The binder, an antibody Fv, covered a mostly helical surface of a bacterial carrier domain-containing protein. This surface comprised one face of the N-terminal helix, the acidic end of a later helix and the loop that followed it, with the C-terminus nearby.

Target sequence: MEQKIIGIILHEVSELNEQLDHKVAIENGENAGLYGLTGVLDSLGLVTLIVAVEQAIEDELGLAISLADERAMSQKNSPFRTIGTLADYIVKVSQEEA

Starting design: VH: EVQLVQSGAEVKKPGASVKVSCKASGYSFLFFNIYWVRQAPGQGLEWIGEILPVKGYTNFNEKFKSRATLTVDTSTSTAYLELSSLRSEDTAVYYCARGLFLKYWGQGTLVTVSS VL: DIQMTQSPSSLSASVGDRVTITCKASQNIGKFLAWFQQKPGKAPKGLIRSAGKLESGVPSRFSGSGSGTDFTLTISSLQPEDFATYYCQQAYNDRYTFGQGTKVEIK

Folding the sequences together gives this model.
Amino acid sequence: MEQKIIGIILHEVSELNEQLDHKVAIENGENAGLYGLTGVLDSLGLVTLIVAVEQAIEDELGLAISLADERAMSQKNSPFRTIGTLADYIVKVSQEEA
Amino acid sequence: EVQLVQSGAEVKKPGASVKVSCKASGYSFLFFNIYWVRQAPGQGLEWIGEILPVKGYTNFNEKFKSRATLTVDTSTSTAYLELSSLRSEDTAVYYCARGLFLKYWGQGTLVTVSS
Amino acid sequence: DIQMTQSPSSLSASVGDRVTITCKASQNIGKFLAWFQQKPGKAPKGLIRSAGKLESGVPSRFSGSGSGTDFTLTISSLQPEDFATYYCQQAYNDRYTFGQGTKVEIK
């Protein structure tokens, strides 16, 4: 499950990169920085990515999840820091929906 | 449109190996797993394994793990299943498929193992 | 491995009948279940993902329900093109297993 989610995130990041001046380093895989101190996305870029990932998760995995909600904001460590932390959070949320 | 086009039928002797190809089109090949499933004549479906092209990550049914090899060629968007040490019970139609819930299937490749 | 048990193994039905096929998992798989249709000499075709989500292009007479261990595929009004073998498959634990199949035959 986690590897499939990483693939989906990589796909959506690769699509978003076509529109970015400073691209997310998708060659770093799970360690690629998204948002925050080591990330390249601004708030608009992050929201754009989040919406695309939510839709792709529903399309590929049949799961309706929300990533921009109070639960995500209350995490001790931001789920949006890297591709890996986002994937881990999506796995966690998908288990709560089951 | 998503298409998975497989190589043609094969006839093999016991102990040989076979390599089946699956050429994908209509989607971003790198980021979505290819699944391999087989069906013996008159029988049900059996999962063999999966590969994520961008990472080369593989996951196998334990039954096949010692004999099956999954590879990809990203320049041609093609996945390969190689099955070694063939036995008569390996006679089956071999399918590639895409998506966690196997929405898209190749046309199948008949592999016949007979002496 | 998670065992998937379908019932019945075969059934005979007439056009227009309501057909119900069940699938039981040997452990809780949440909603990670798919249904497939396969006609003789053809590759399987996906019908239902996530226990109840209809795949695109699949007629609305097909529906799926269930969660956990007990799952149902229903055809509300059987059509001539629906005579086929139906399989369930679990996708819960990255070790995908299939039910043994249910053959739906013309009465």

All structures and effects described here came from computation, and none was measured in the laboratory. Binder residues are marked HC (heavy chain) or LC (light chain) and numbered sequentially along each chain, not by an antibody scheme; unmarked residues belong to the target.

Round 1 applied HC Y35W+K55T to the starting design. HC Tyr35 in CDR-H1 had packed against Lys4, while HC Lys55 in CDR-H2 had formed a hydrogen bond to Gln3 and a salt bridge to Glu30. The pair was predicted to be strongly deleterious, and no reliable binding pose emerged. Tryptophan may have crowded Lys4, and threonine lacks the reach and charge of lysine, but the two effects could not be separated.

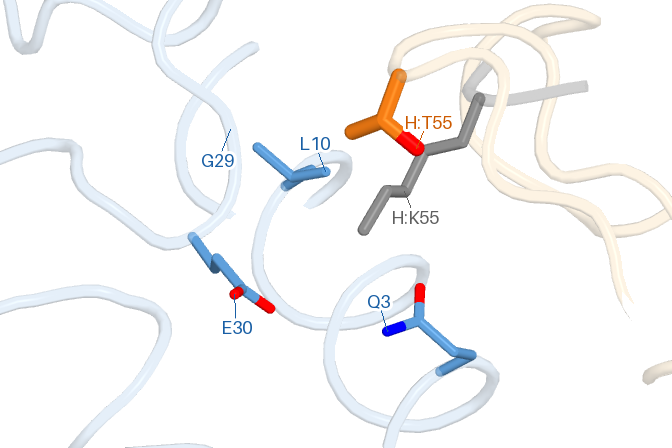
HC K55T is shown near Gln3 and Glu30, with the old side chain in gray, the new one in orange and target residues in blue. Only one of the repeated predictions is pictured each time, with dashes for its possible hydrogen bonds; some don't hold up in repeat predictions, and the text doesn't count them.

Round 2 tested HC F32Y+N33R in CDR-H1, where HC Phe32 had rested against His11 and Glu60 and HC Asn33 had only grazed Lys4. These changes were predicted to impair binding severely. The complex could not be modelled with confidence; one possible cause was repulsion between the new arginine and Lys4.

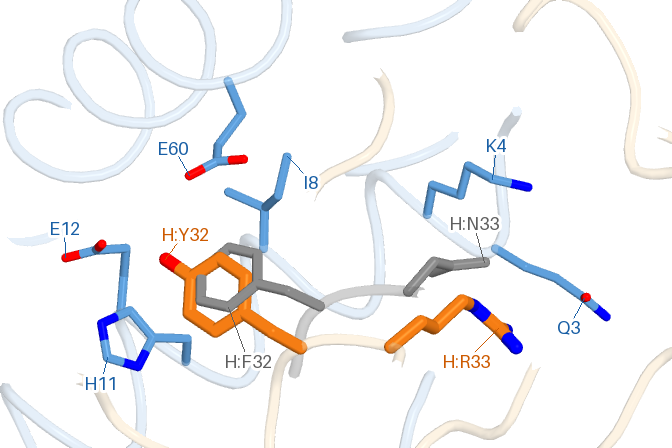
HC F32Y+N33R is shown with Lys4, His11 and Glu60.

In round 3, HC Y35R+K55R was combined with LC Y96P. HC Tyr35 had packed against Lys4, LC Tyr96 in CDR-L3 had hydrogen-bonded to it, and HC Lys55 had engaged Gln3 and Glu30. The combination was predicted to be highly deleterious and gave no dependable pose. A positive charge beside Lys4 and a proline constraining CDR-L3 were both plausible liabilities.

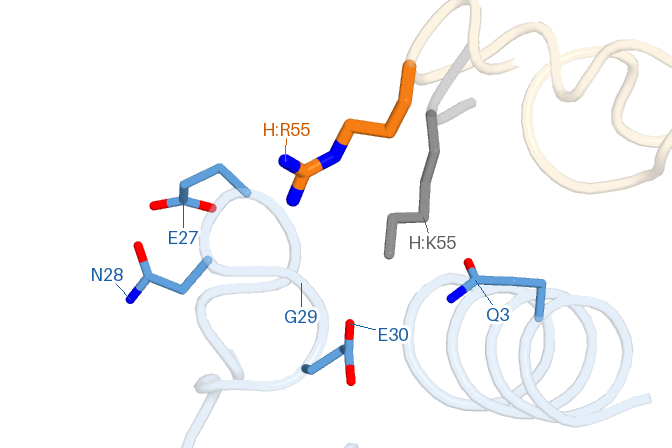
HC K55R is overlaid on the starting pose near Gln3 and Glu30.

Round 4 made the single change HC R98K in CDR-H3, where the arginine had formed a salt bridge with Glu60. It was predicted to impair binding. The lysine scarcely reached Glu60, and CDR-H2 lost some packing against Gln3 and its salt bridge to Glu30, although the light chain gained contacts. Positive charge alone thus seemed insufficient, probably because Glu60 was better met by the longer arginine and its broad guanidinium group.

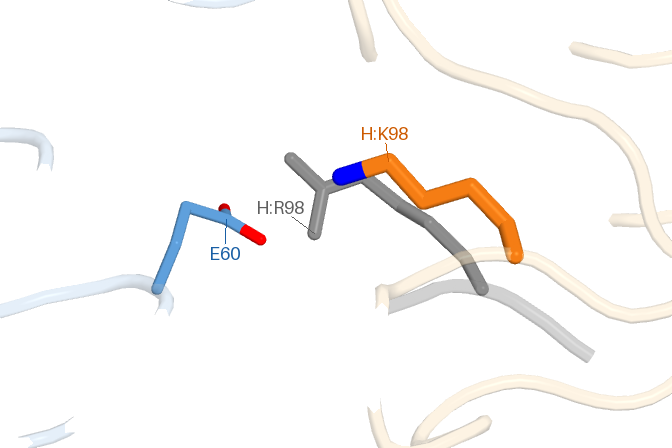
HC R98K is shown beside Glu60.

Round 5 examined LC K53Y in CDR-L2, replacing a lysine that had been salt-bridged to Glu58. A strongly deleterious effect was predicted. The tyrosine lay against Gly62 instead, and the salt bridge from HC Lys55 to Glu30 disappeared; new light-chain contacts with Asp59 and Ala98 did not compensate. A flexible cation probably suited this acidic edge better than a bulky neutral ring.

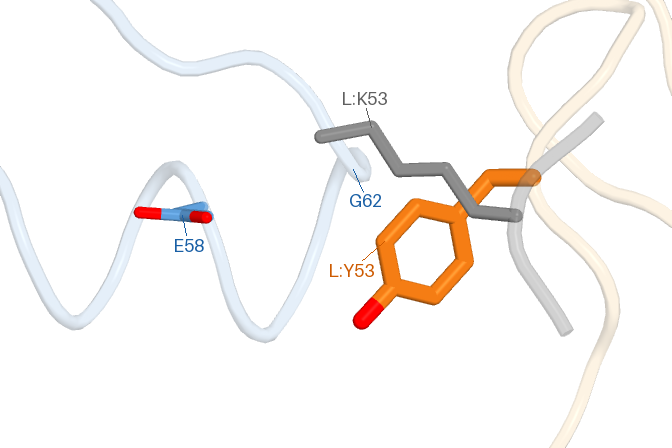
LC K53Y is shown with Glu58 and Gly62.

Round 6 joined HC L52N+R98H to LC S50N. HC Leu52 had packed against Gln3, HC Arg98 had paired with Glu60, and LC Ser50 in CDR-L2 had brushed Gly62. The set was predicted to impair binding greatly, leaving the placement of the Fv uncertain. Loss of the arginine was a reasonable suspect given round 4, since histidine is shorter and mostly uncharged.

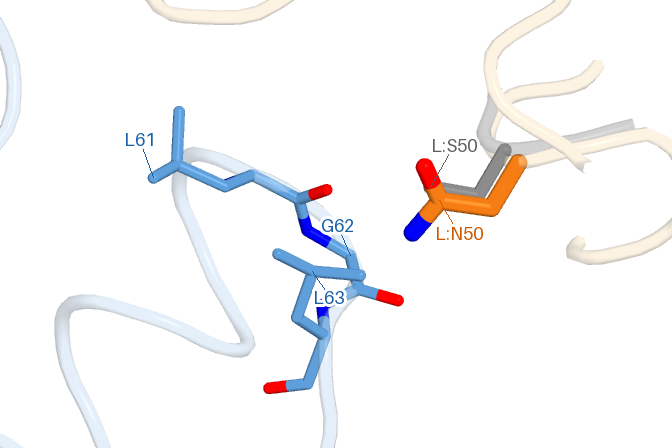
LC S50N is overlaid on the starting pose beside Leu61, Gly62 and Leu63.

Round 7 introduced LC R49A at a framework position whose arginine had made only marginal contact with Glu58, Asp59 and Gly62. The change was predicted to be beneficial, and this variant replaced the starting design as the current lead. The alanine made no persistent contact with the target, and LC Lys53 lost its salt bridge to Glu58, so the contacts did not explain the gain.

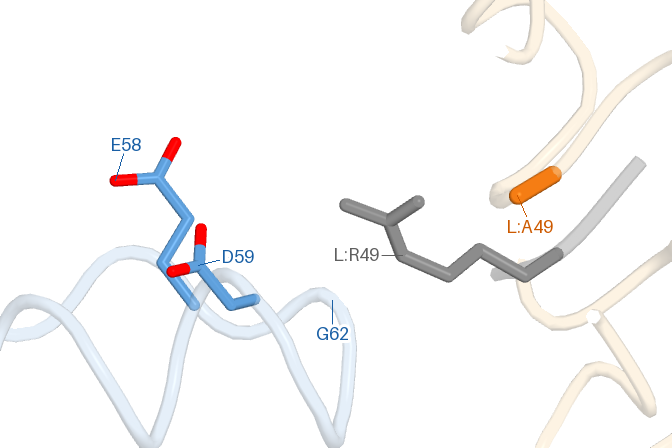
LC R49A is shown with Glu58, Asp59 and Gly62.

Round 8 added HC F31W+K55R and LC Y96F to the current lead. HC Phe31 in CDR-H1 had lain across Leu10, His11 and Ser14, HC Lys55 had contacted Gln3 and Glu30, and LC Tyr96 had hydrogen-bonded to Lys4. Binding was predicted to be severely impaired, and no trustworthy pose was found. The larger indole may have fitted the helix poorly, and phenylalanine offered Lys4 no hydroxyl.

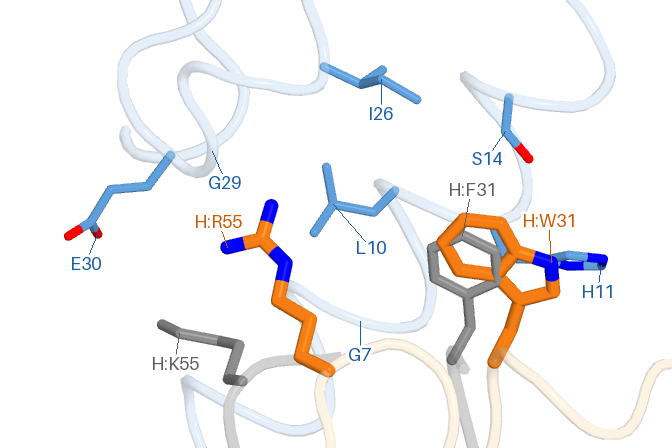
HC F31W+K55R is shown with Leu10, His11, Ser14 and Glu30.

Round 9 tested HC F31Y+L100W. HC Phe31 had covered Leu10, His11 and Ser14, and HC Leu100 in CDR-H3 had packed against Lys4 and Leu61. The pair was predicted to be neutral and was not retained. HC Trp100 additionally reached Met1 and Ile5, and its backbone hydrogen-bonded to Glu60. However, HC Tyr31 no longer touched Ser14, and CDR-H2 lost contacts with Gln3 and Glu30, so gains and losses may have cancelled.

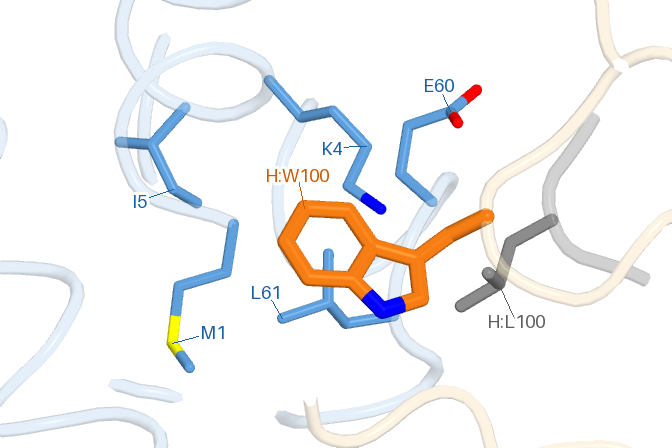
HC L100W is shown among Met1, Lys4, Ile5, Glu60 and Leu61.

In round 10, HC F32N+L52Q accompanied LC Y96D. HC Phe32 had packed against His11 and Glu60, HC Leu52 had touched Gln3, and LC Tyr96 had hydrogen-bonded to Lys4. Together they were predicted to be strongly deleterious, with no well-defined complex. Exchanging hydrophobic and aromatic side chains for polar ones probably removed packing along the N-terminal helix.

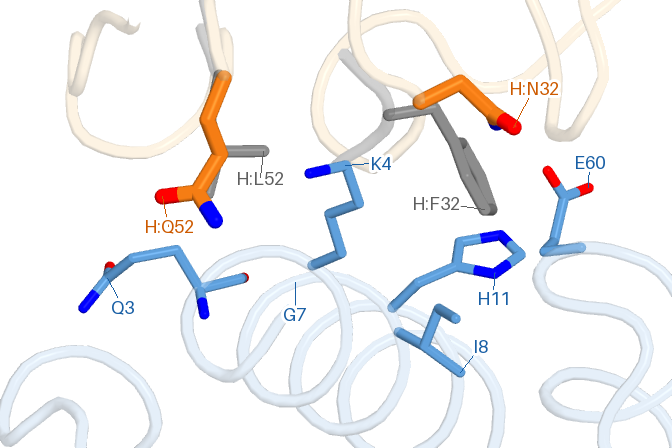
HC F32N+L52Q is overlaid on the pose of the current lead near Gln3, His11 and Glu60.

Round 11 altered CDR-H3 with HC G99S+L100A. HC Gly99 had lightly touched Glu60, and HC Leu100 had rested against Lys4 and Leu61. The changes were predicted to impair binding sharply, and the Fv could not be placed reliably. Alanine may have left a cavity, or serine may have disturbed a loop conformation that depended on glycine.

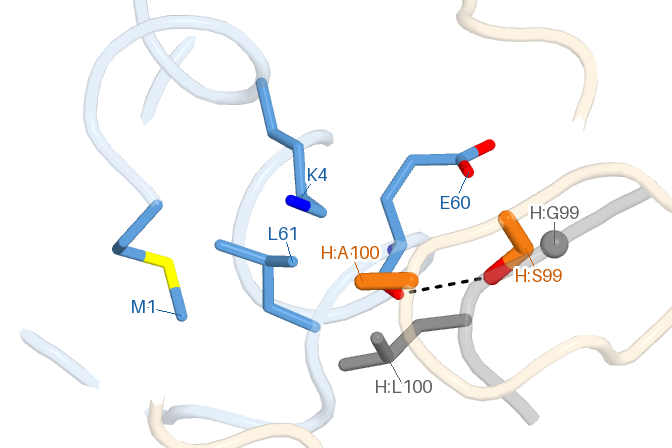
HC G99S+L100A is shown with Met1, Lys4, Glu60 and Leu61.

Round 12 paired HC L100F with LC G30K. The leucine had contacted Lys4 and Leu61, whereas the glycine, in CDR-L1, had no stable contact with the target. This pair was predicted to improve binding, and both changes joined LC R49A in the current lead. HC Phe100 kept the leucine's partners, added Met1 and hydrogen-bonded through its backbone to Glu60. LC Lys30 hydrogen-bonded to the backbone of Gln95 and packed against Ala98. Nearby, LC Phe32 gained contacts with Met1 and Ala98, while LC Tyr96 lost its hydrogen bond to Lys4. Fuller central packing and a longer reach toward the C-terminus could each have contributed, but neither change was tested alone.

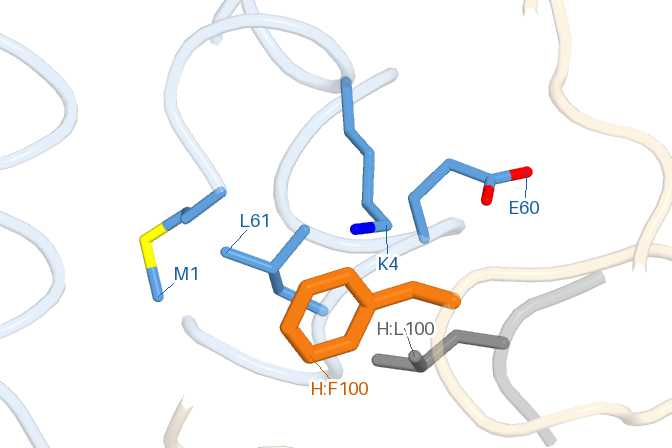
HC L100F is shown among Met1, Lys4, Glu60 and Leu61.

Round 13 combined HC N33F+V54I with the reversion LC A49R. HC Asn33 had grazed Lys4, HC Val54 in CDR-H2 had grazed Leu10, and LC Ala49 had made no lasting contact. The combination was predicted to be beneficial, and all three changes passed into the current lead. HC Phe33 packed against Gln3 and Lys4, while HC Ile54 remained at the fringe of Leu10. LC Arg49 now lay against Gly62 and hydrogen-bonded to the backbones of Glu58 and Asp59, and LC Lys53 lost a hydrogen bond to the Glu58 backbone. The added ring and the arginine's bonds at the helix end were both plausible contributors. Since removing this arginine had been favorable in round 7, its value may have depended on context, or the other changes may have outweighed its cost.

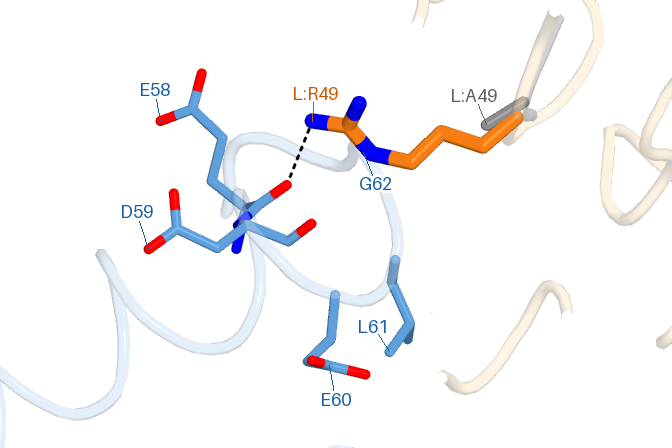
LC A49R is shown along the segment from Glu58 to Gly62.

Round 14 tested HC F31K alone, replacing the ring that had covered Leu10, His11 and Ser14. It was predicted to be highly deleterious and yielded no credible pose. This stretch of helix appeared to favor a flat hydrophobic partner over a flexible charged one.

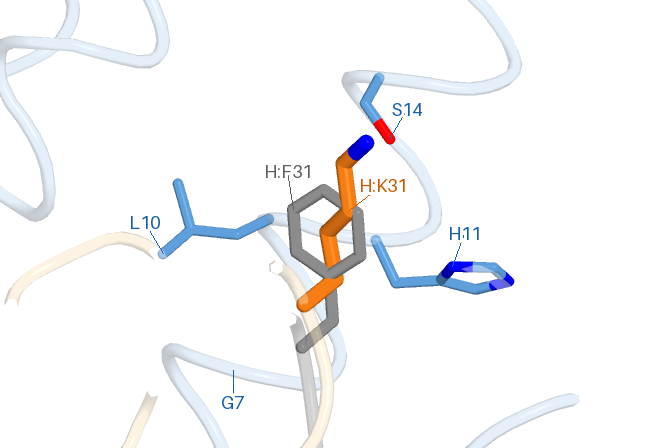
HC F31K is shown with Gly7, Leu10, His11 and Ser14.

Round 15 isolated LC Y96F, at a tyrosine that by then made only slight contact with Lys4. Removing the hydroxyl was predicted to impair binding. The phenylalanine touched Lys4 just as lightly, and LC Lys30 gained packing against Gln95, so the contacts offered no clear explanation. The hydroxyl may have suited the charged surroundings of Lys4.

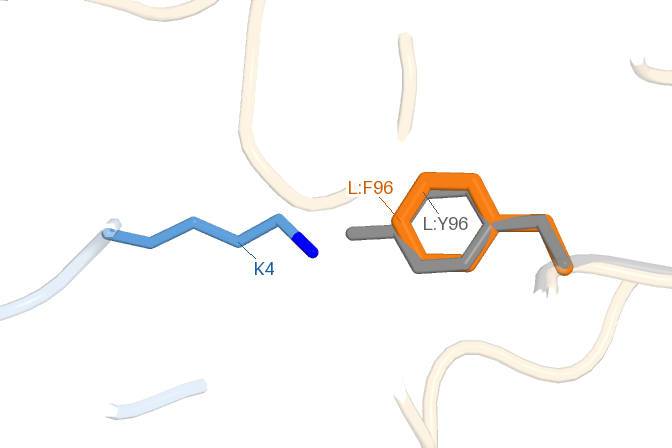
LC Y96F is shown beside Lys4.

Round 16 brought together HC E50Q in CDR-H2 and LC D94G in CDR-L3. Both acidic residues had formed salt bridges with Lys4, and LC Asp94 had also hydrogen-bonded to the backbone of Met1. The predicted effect was strongly deleterious, and the binding pose was unresolved. Depriving Lys4 of both countercharges was the likely cause.

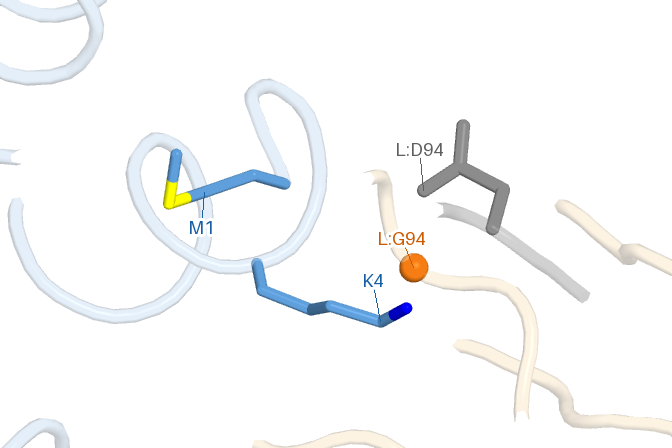
LC D94G is overlaid on the pose of the current lead beside Met1 and Lys4.

Round 17 tested LC K31I+D94S+Y96D. LC Lys31 in CDR-L1 had packed against Ala98, LC Asp94 had engaged Met1 and Lys4, and LC Tyr96 had brushed Lys4. The set was predicted to impair binding severely. LC Ile31 contacted Leu63 and Ala98, and LC Asp96 formed a salt bridge to Lys4, but LC Ser94 only skimmed Met1. Although new hydrogen bonds appeared in the heavy chain, HC Glu50 lost its salt bridge to Lys4, and HC Lys55 lost its bonds to Gln3 and Glu30. Moving the negative charge within CDR-L3 apparently failed to reproduce the original network.

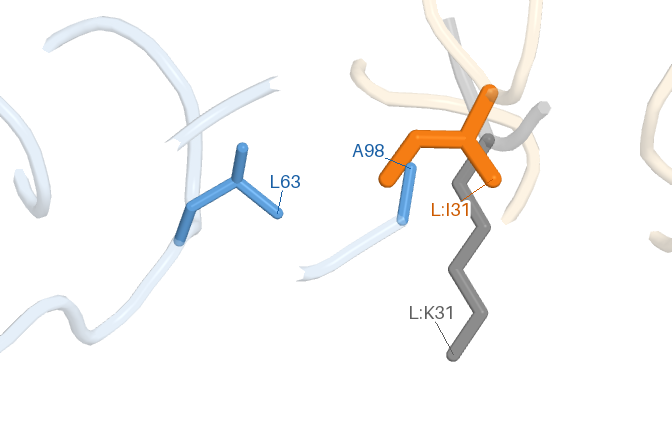
LC K31I is shown with Leu63 and Ala98.

The best design overall was that of round 13, which was predicted to bind far better than the starting design and had a confidently modelled interface. It carried HC N33F+V54I+L100F and LC G30K, with LC Arg49 restored.

Final design: VH: EVQLVQSGAEVKKPGASVKVSCKASGYSFLFFFIYWVRQAPGQGLEWIGEILPIKGYTNFNEKFKSRATLTVDTSTSTAYLELSSLRSEDTAVYYCARGFFLKYWGQGTLVTVSS VL: DIQMTQSPSSLSASVGDRVTITCKASQNIKKFLAWFQQKPGKAPKGLIRSAGKLESGVPSRFSGSGSGTDFTLTISSLQPEDFATYYCQQAYNDRYTFGQGTKVEIK

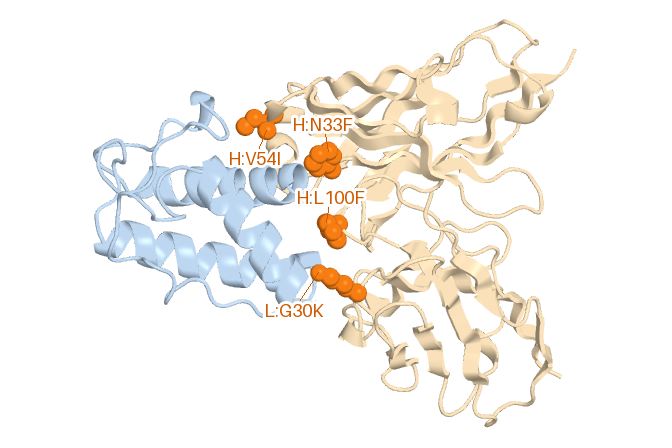
The final complex is shown with the target in pale blue, the binder in pale orange and the side chains that differ from the start as orange spheres.

Taken together, the predictions favored a binder that surrounded Lys4 with acidic and aromatic side chains. HC Glu50 and LC Asp94 supplied the countercharges, while HC Phe33, HC Tyr35 and HC Phe100 supplied the packing. Further aromatic rings covered the helix around His11 (HC Phe31 and HC Phe32), Gln3 (HC Tyr57), Leu61 (HC Phe100 and HC Phe101) and the patch formed by Met1, Leu63 and Ala98 (LC Phe32). Long basic side chains suited the acidic and exposed backbone sites: arginine at HC 98 for Glu60, lysine at HC 55 for Glu30, lysine at LC 53 near Glu58 and Gly62, and lysine at LC 30 for the C-terminus. The retained changes were supported only in combination, and the evidence at LC 49 was mixed.

Among single changes, the predictions disfavored lysine at HC 31 or HC 98, tyrosine at LC 53 and phenylalanine at LC 96. The combined changes also argued against removing or relocating the acids around Lys4, placing arginine beside it, and trading hydrophobic packing for small or polar side chains. The favored designs extended the packing while keeping the salt bridges to Lys4 and Glu60 intact.